# Designing a minibinder against a bacterial acyl-CoA thioesterase

The target, an acyl-CoA thioesterase from bacteria: MKYYSRHCVKPGDLNPAQRLFGGQLLAWIDEEAAIFAGCQMGTPMLVTKLMSEIDFISPACCGDVVEFGFEVVGIGQSSLTVHCEVRNKQTQQLIVQVEQIVFVALDANGKPTPHTKAGMSLEQARRATKRNREVRERRLAG

The starting minibinder: SSERERLRAVEDEFGDDVLEFAERQLKRFAEAVGPDSASVTLRIEPLGRNPGGLPRFRLEIEESDDPSSLRIVVVS

Folding the sequences together gives this model.
């Protein structure tokens, strides 16, 4: 699990009980997960089809820095399934977990379309990403 | 009225912002798939509470057999 982004919790993000609002946190999760999934699928043209299970484990409070971790856990022809964990950066306490978020890549007509990892196993997709990073790093070094 | 009661229970737990989030997700989905799509429903399914007393649930967007409409439904 790698953590890709961070948000500082502000007073405006909290409910009257001084906890991060569920909807605001879900909005951050969806946005950050969509950026991650779009990079993985090679397109920003995607929709969220499923978030399940959403499990609110502990509250976040004003002044907390929350960080968003993502991992690919499923690959379909036009879909990508992502696991999400949100934790307090300072304490590493888990705030919310979303077991699966399913994104579907769309063509210009709004229909599901194969994405760049379509047909790969998880192992194949992870190897391809690692090789591309290594090749890019060698070019920059040379 | 049981659907309205379930929606109110979600609002009571998180305030209006979870339903506002769900509405935005449904509208975004409908806009992305286009006007020729079948009815689109966002389902909210409460899944009980974790050991800490905080809620668990599922959000899923499905095409529906109903006449063209955008709906949020709380299932049990």
């Amino acid at each position: 699990m790698k953590y890709y982004s961070r948000h500082c919790v502000k007073p405006g993000d909290l409910n009257p009980a001084q906890r991060l609002f569920g909807g605001q946190l879900l909005a951050w999760i969806d946005e950050e997960a969509a950026i991650f999934a779009g990079c993985q699928m090679g397109t920003p043209m995607l929709v969220t089809k499923l978030m399940s299970e959403i499990d609110f484990i502990s509250p976040a409070c004003c002044g907390d820095v929350v960080e968003f971790g993502f991992e690919v856990v499923g690959i379909g022809q036009s879909s990508l399934t992502v696991h999400c964990e949100v934790r307090n950066k300072q304490t590493q306490q888990l705030i919310v977990q979303v077991e699966q978020i399913v994104f579907v890549a769309l063509d210009a007509n709004g229909k599901p379309t194969p994405h760049t990892k379509a047909g790969m196993s998880l192992e194949q997709a992870r190897r391809a990403t690692k090789r591309n990073r290594e090749v890019r790093e060698r070019r920059l070094a040379g | 009225s049981s659907e309205r009661e379930r929606l109110r229970a979600v609002e009571d737990e998180f305030g209006d912002d979870v339903l506002e989030f769900a509405e935005r997700q449904l509208k975004r989905f409908a806009e992305a798939v286009g006007p020729d799509s079948a009815s689109v429903t966002l389902r909210i399914e409460p899944l009980g509470r974790n050991p800490g007393g905080l809620p668990r649930f599922r959000l899923e967007i499905e095409e529906s057999d109903d006449p063209s409409s955008l709906r949020i439904v709380v299932v049990s």

All structures and changes in binding described here were computed, not measured.

## The binder's second helix, the loop before it and the pairing strand

Round 1 changed phenylalanine 14 to tryptophan, aspartate 17 to tryptophan and phenylalanine 29 to leucine. Given these, the binder was expected to bind far worse than its parent, the starting design. Both tryptophans reached target Leu26, but Trp17 gave up a hydrogen bond to the target's Gly23 backbone, and the smaller Leu29 lost target Val47. Binder Phe21 also left target Leu26 and Ala27, suggesting that the larger rings displaced the helix.

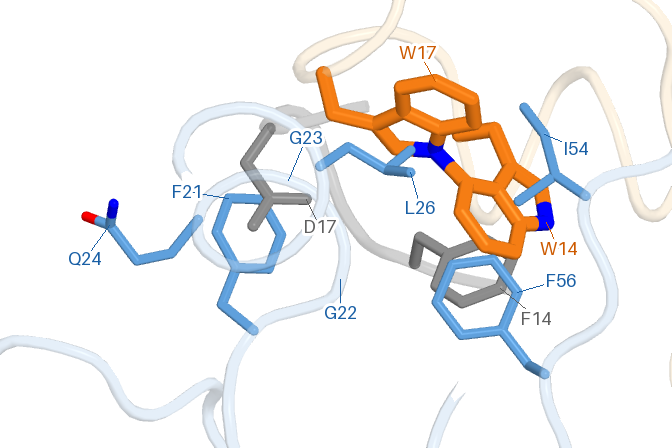
Aspartate 17 to tryptophan and phenylalanine 14 to tryptophan near target Gly23, Leu26 and Phe56, with old side chains gray, new ones orange and target residues blue. Dashes in these pictures mark polar contacts in a single prediction; the text counts only contacts that most of the models share.

With phenylalanine 29 to valine, arginine 56 to lysine and isoleucine 61 to glycine in round 2, predicted binding was far weaker than the parent's. Binder Phe29 had rested on target Val47, Arg56 had formed a salt bridge with target Glu53, and Ile61 had paired with the target's Lys49 backbone. Flexible glycine may have loosened that pairing, but the variant could not be placed reliably.

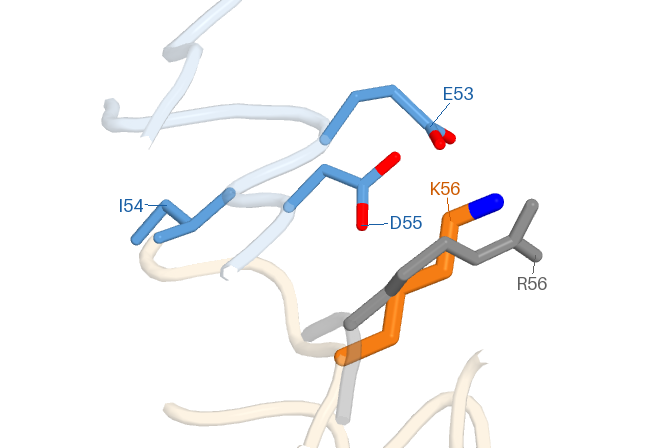
Arginine 56 to lysine beside target Glu53 and Asp55.

In round 3, after phenylalanine 14 to tryptophan, alanine 32 to glutamine and leucine 59 to tyrosine, modelled binding deteriorated sharply. Gln32 reached target Val47, but Trp14 lost target Phe56. Tyr59 settled against target Met51 while binder Phe21 lost it, so the two rings may have competed for one surface.

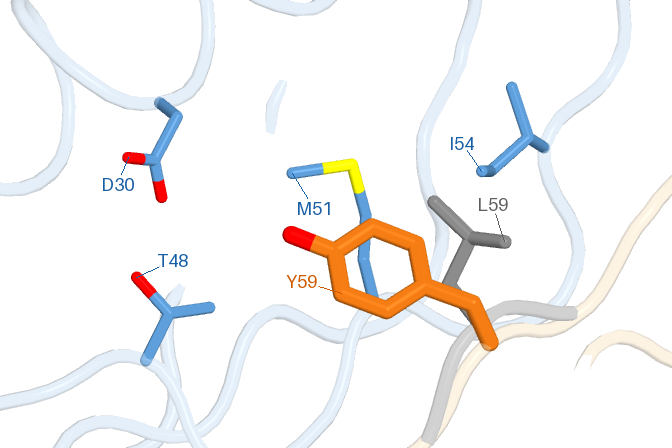
Leucine 59 to tyrosine near target Thr48, Met51 and Ile54.

The computed outcome of round 4, valine 18 to phenylalanine, arginine 24 to methionine and leucine 47 to valine, was a much less stable complex. Val18 had lain against target Gly22, where a ring might not fit, and Leu47 against target Glu53, which valine might not reach. No dependable structure emerged to check either idea.

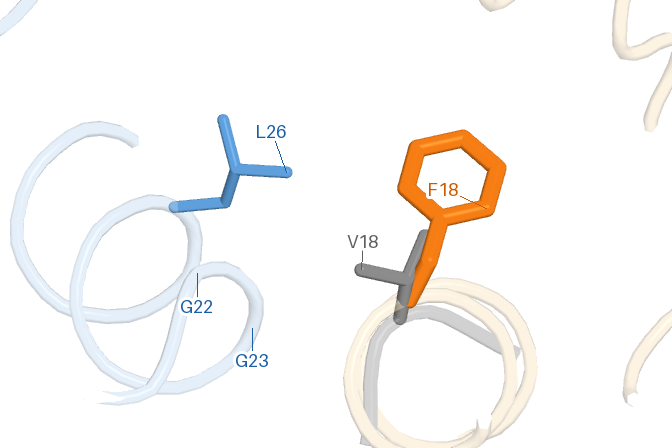
Valine 18 to phenylalanine by target Gly22, Gly23 and Leu26.

For round 5, the model estimated that valine 18 to isoleucine, leucine 59 to arginine and glutamate 62 to tyrosine greatly diminished binding. Leu59 had shared a backbone hydrogen bond with target Met51. A charge beside that nonpolar residue could be costly, although the new arrangement was uncertain.

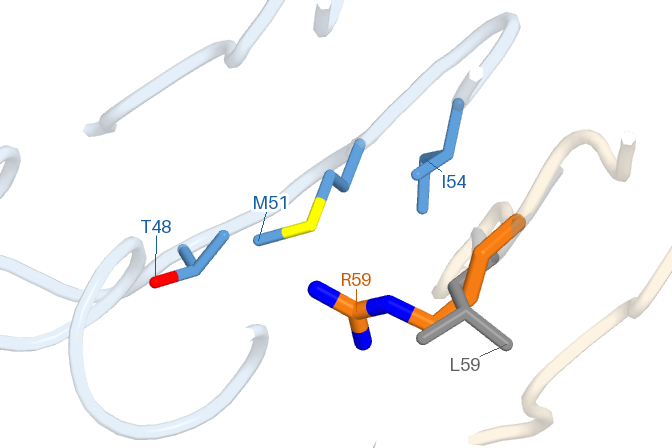
Leucine 59 to arginine near target Met51 and Ile54.

## Around the target's helical face and Asp55

Given arginine 24 to tyrosine, arginine 28 to asparagine and valine 33 to phenylalanine in round 6, the binder was predicted to bind far worse. Arg28 had formed a salt bridge with target Asp30, which short, neutral asparagine cannot reproduce. The other two positions had only grazed the target, and where their new rings lay was unresolved.

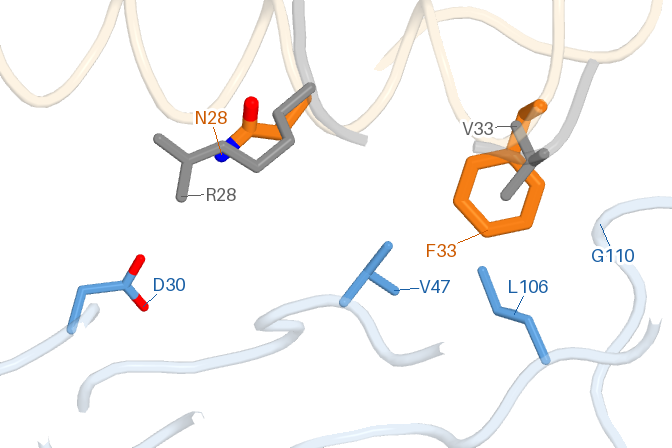
Valine 33 to phenylalanine and arginine 28 to asparagine, with target Asp30, Leu106 and Gly110.

With phenylalanine 21 to glutamate, arginine 28 to tyrosine and arginine 58 to serine in round 7, the modelled target was engaged far less well than by the parent. Binder Phe21 had covered target Leu26, Ala27, Asp30 and Met51. Glutamate would bring a negative charge to this largely nonpolar patch just as target Asp30 lost its arginine partner, plausibly explaining why no clear binding mode appeared.

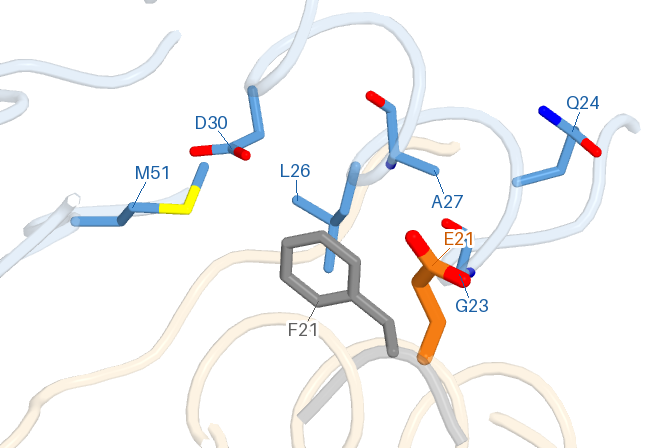
Phenylalanine 21 to glutamate, laid onto the parent's pose, with target Leu26, Asp30 and Met51.

After round 8's phenylalanine 21 to leucine, alanine 32 to threonine and isoleucine 61 to leucine, predicted binding fell steeply. Leucine kept binder position 21 nonpolar but perhaps could not span the patch as the ring had. Without a trustworthy structure, the other substitutions remained possible causes.

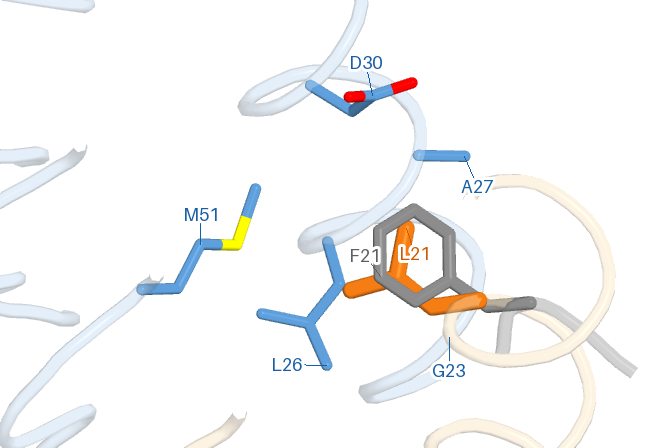
Phenylalanine 21 to leucine among target Leu26, Ala27, Asp30 and Met51.

The predicted result of round 9, aspartate 17 to threonine, leucine 47 to histidine and arginine 56 to phenylalanine, was a strongly destabilized complex. Binder Leu47 and Arg56 had both touched target Glu53, so that residue's packing partner changed and its salt bridge was removed. The new contacts could not be assigned.

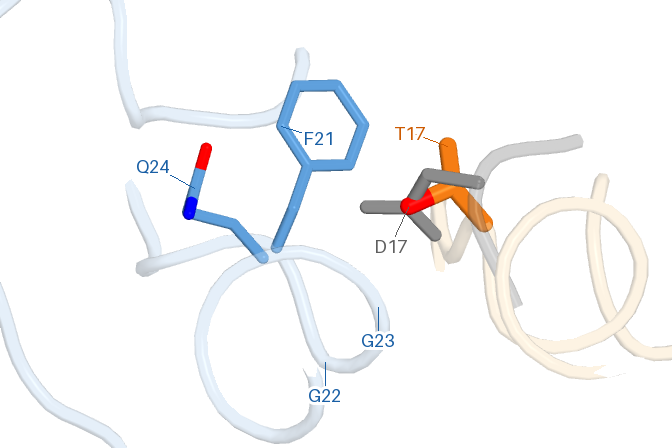
Aspartate 17 to threonine beside target Phe21 and Gly23.

In round 10, the model estimated that phenylalanine 14 to methionine, arginine 28 to lysine and asparagine 50 to aspartate diminished binding. Lys28 preserved the bridge to target Asp30, but Met14 lost target Phe56. Asn50 had hydrogen bonded to the target's Asp55 and Phe56 backbone. Asp50 made neither bond and probably repelled the nearby target Asp55.

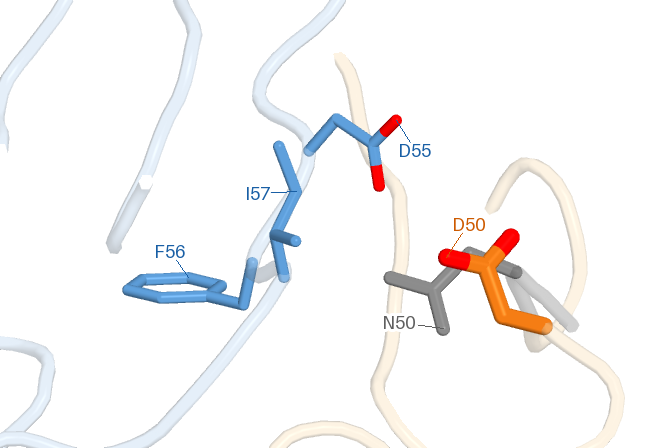
Asparagine 50 to aspartate near target Asp55 and Phe56.

## The target strand from Thr48 to Ile57 and its neighbors

Given glutamine 25 to methionine, valine 40 to alanine and glycine 52 to arginine in round 11, the binder was expected to bind better. Met25 traded a hydrogen bond with target Asp30 for packing against target Thr48. Arg52 lay along target Ile57 and hydrogen bonded to its backbone, where glycine had made no lasting contact, while Ala40 stayed off the interface. Either new contact could have helped. This design became the parent.

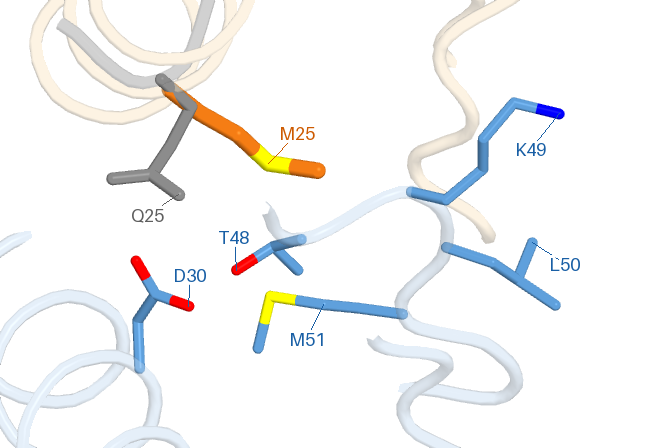
Glutamine 25 to methionine near target Asp30, Thr48 and Met51.

With phenylalanine 14 to glutamine, valine 18 to alanine and leucine 54 to valine in round 12, predicted engagement was far poorer than with the new parent. Gln14 still touched target Phe56, but Val54 only brushed it, and Ala18 no longer reached target Leu26. Binder Asp17 and Phe57 also lost packing, as though trimming nonpolar bulk had loosened the whole region.

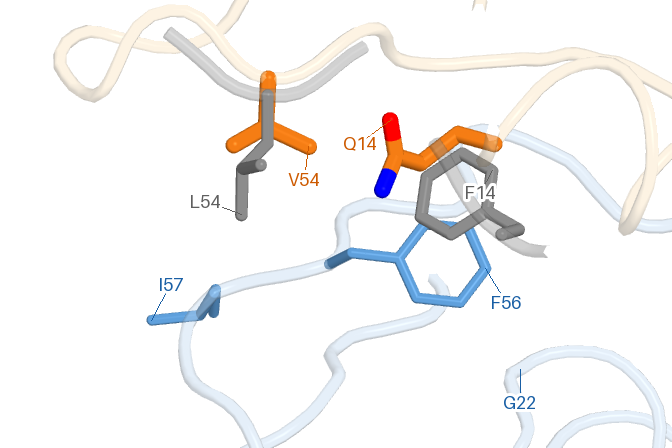
Phenylalanine 14 to glutamine and leucine 54 to valine around target Phe56.

After aspartate 17 to threonine, arginine 56 to phenylalanine and glutamate 60 to leucine in round 13, computed binding deteriorated greatly. Thr17 kept the hydrogen bond to target Gly23, and Leu60 stayed against target Leu50. The likelier costs were the missing salt bridge to target Glu53 and binder Leu54's loss of packing against target Phe56.

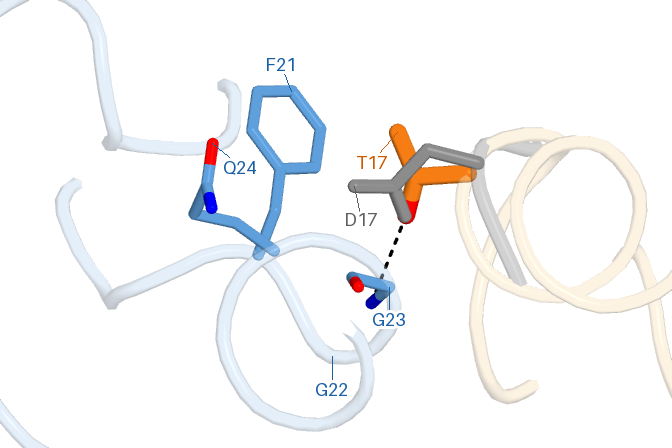
Aspartate 17 to threonine with target Phe21, Gly22 and Gly23.

The modelled outcome of round 14, aspartate 17 to tyrosine, arginine 24 to isoleucine and methionine 25 to threonine, was severe destabilization of the complex. Met25 had leaned on target Thr48, but the variant's contacts were indeterminate. Isoleucine and threonine branch next to the backbone, and two such residues in a row may have weakened the binder's helix.

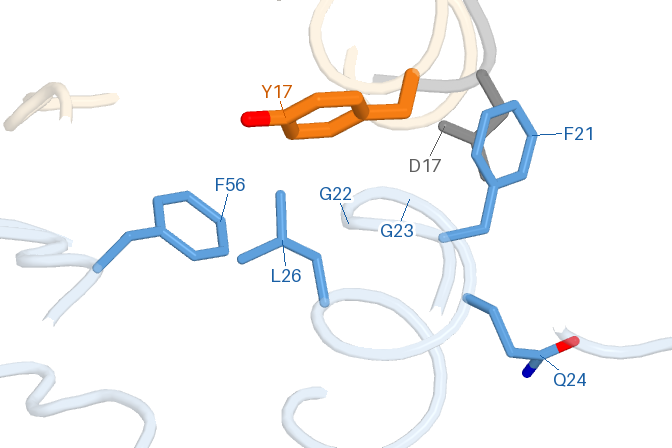
Aspartate 17 to tyrosine near target Phe21, Gly23 and Leu26.

For round 15, the model estimated that methionine 25 to asparagine, leucine 59 to tryptophan and glutamate 60 to tryptophan left binding about the same. Trp59 kept its backbone bond to target Met51 and covered target Thr48, which Asn25 scarcely reached, while Trp60 rested on target Leu50. Binder Asp17, Phe21 and Arg58 each lost some packing, so the rings seemed to replace contacts more than add them. The parent was kept.

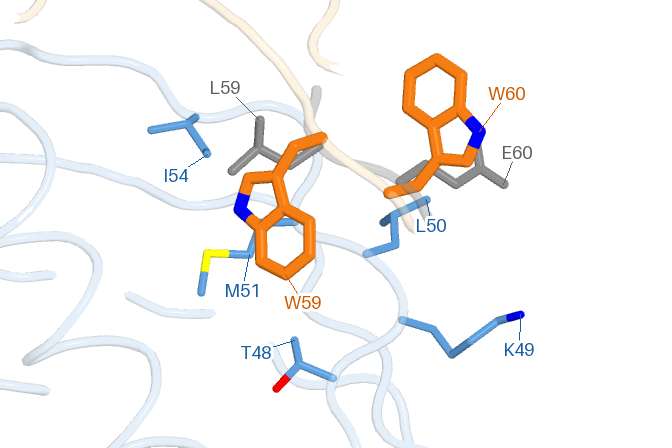
Leucine 59 to tryptophan and glutamate 60 to tryptophan along target Thr48, Leu50 and Met51.

Given aspartate 17 to tyrosine, arginine 58 to threonine and glutamate 60 to alanine in round 16, the binder was predicted to bind much as before. Tyr17 kept target Phe21 but lost target Gly23, and the shorter strand residues largely released target Leu50. Perhaps in compensation, Thr58 hydrogen bonded to the target's Glu53 backbone and binder Arg56 gained a salt bridge to target Asp55. The parent again stayed.

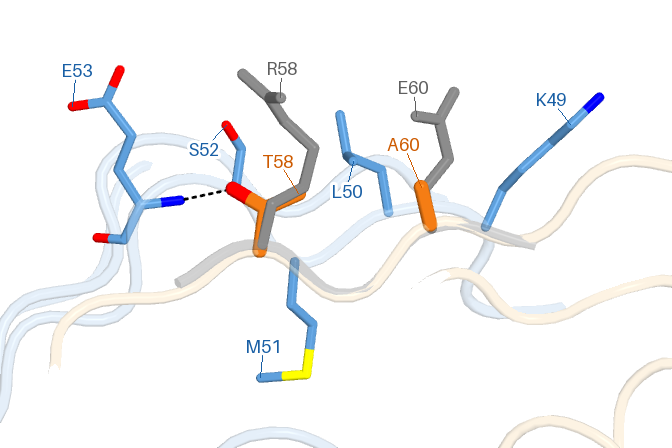
Arginine 58 to threonine and glutamate 60 to alanine along target Leu50, Ser52 and Glu53.

## Target Phe56 and the rim of the interface

With valine 18 to methionine, leucine 54 to asparagine and valine 73 to isoleucine in round 17, the target was predicted to be engaged better than by the parent. The longer Met18 reached target Phe56 as well as Leu26. Asn54 stayed against target Phe56 and hydrogen bonded to the target backbone at Phe56 and Ile57, which a leucine side chain cannot do. Binder Pro55 regained a backbone bond to target Phe56, and Ile73 made no lasting contact. All three substitutions passed into the new parent.

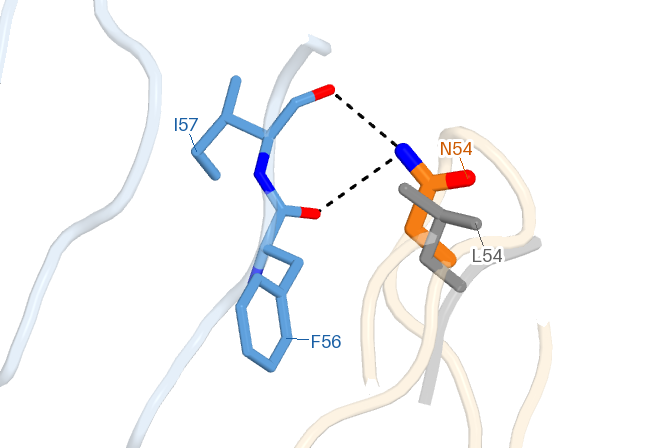
Leucine 54 to asparagine beside target Phe56 and Ile57.

After arginine 24 to tryptophan, glycine 34 to arginine and serine 69 to threonine in round 18, modelled binding deteriorated. Trp24 gained packing against target Asp30, but Arg34 came close to target Lys111, a likely repulsion. Thr69 stayed off the interface, and binder Phe14 lost target Phe56.

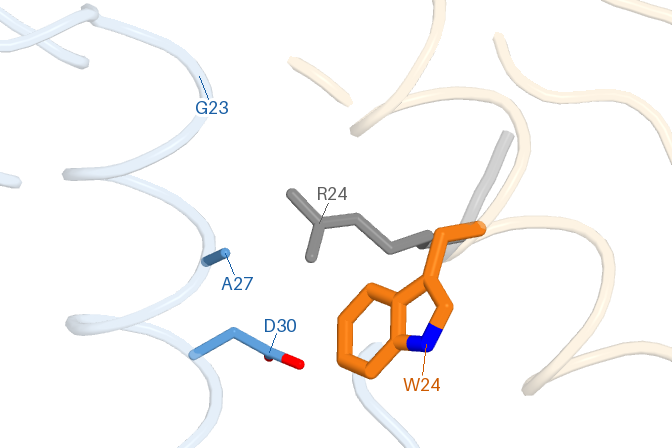
Arginine 24 to tryptophan near target Ala27 and Asp30.

The computed outcome of round 19, arginine 8 to glutamate, valine 33 to phenylalanine and valine 74 to leucine, was a far less stable complex. Phe33 met target Gly110, the other two made no stable contact, and binder Phe14 again lost target Phe56. These modest shifts did not explain so large a drop.

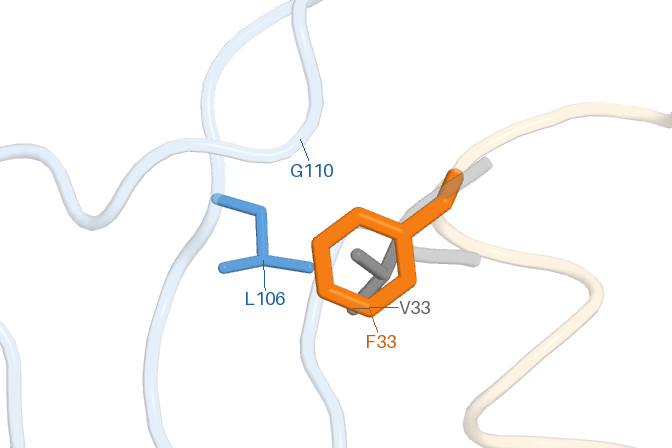
Valine 33 to phenylalanine by target Leu106 and Gly110.

## The interface as a whole

The best design came from round 17 and carried Met18, Met25, Ala40, Arg52, Asn54 and Ile73. Its interface was modelled with confidence, and its predicted binding was far better than the starting design's.

Its sequence: SSERERLRAVEDEFGDDMLEFAERMLKRFAEAVGPDSASATLRIEPLGRNPRGNPRFRLEIEESDDPSSLRIIVVS

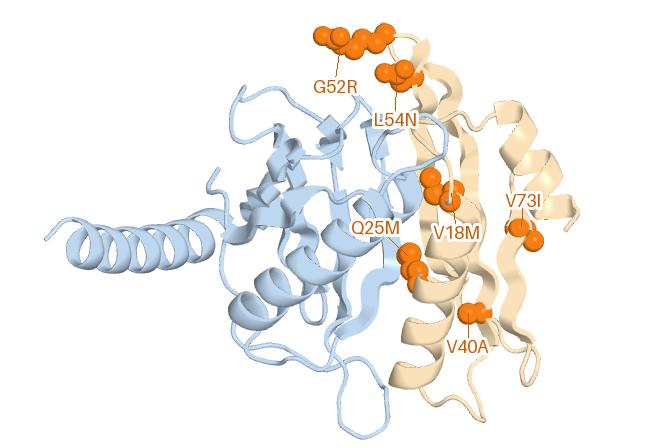
The final complex, with the target pale blue, the binder pale orange and side chains that differ from the start as orange spheres.

The predictions favored a binder strand paired, through Pro55, Phe57, Leu59 and Ile61, with the target backbone from Lys49 to Phe56. Beside it they favored nonpolar side chains: aromatic Phe21 over target Leu26 and Met51, Phe14 and flexible Met18 around target Phe56, Met25 on target Thr48 and Phe29 on target Val47. Positive residues at binder positions 28 and 56 matched target Asp30 and Glu53, while the amides of Asn50 and Asn54 bonded to exposed target backbone and Arg52 lay along target Ile57. Binder positions 17 and 58 to 60 tolerated some variety.

The predictions disfavored designs that replaced the binder's Phe14, Phe21 or Phe29, removed either salt bridge, or put like charges near target Asp55 or Lys111. Bulkier rim residues at binder positions 24 and 33 also appeared only in poorer designs. Because substitutions always came in groups, each preference for a single position remained an inference.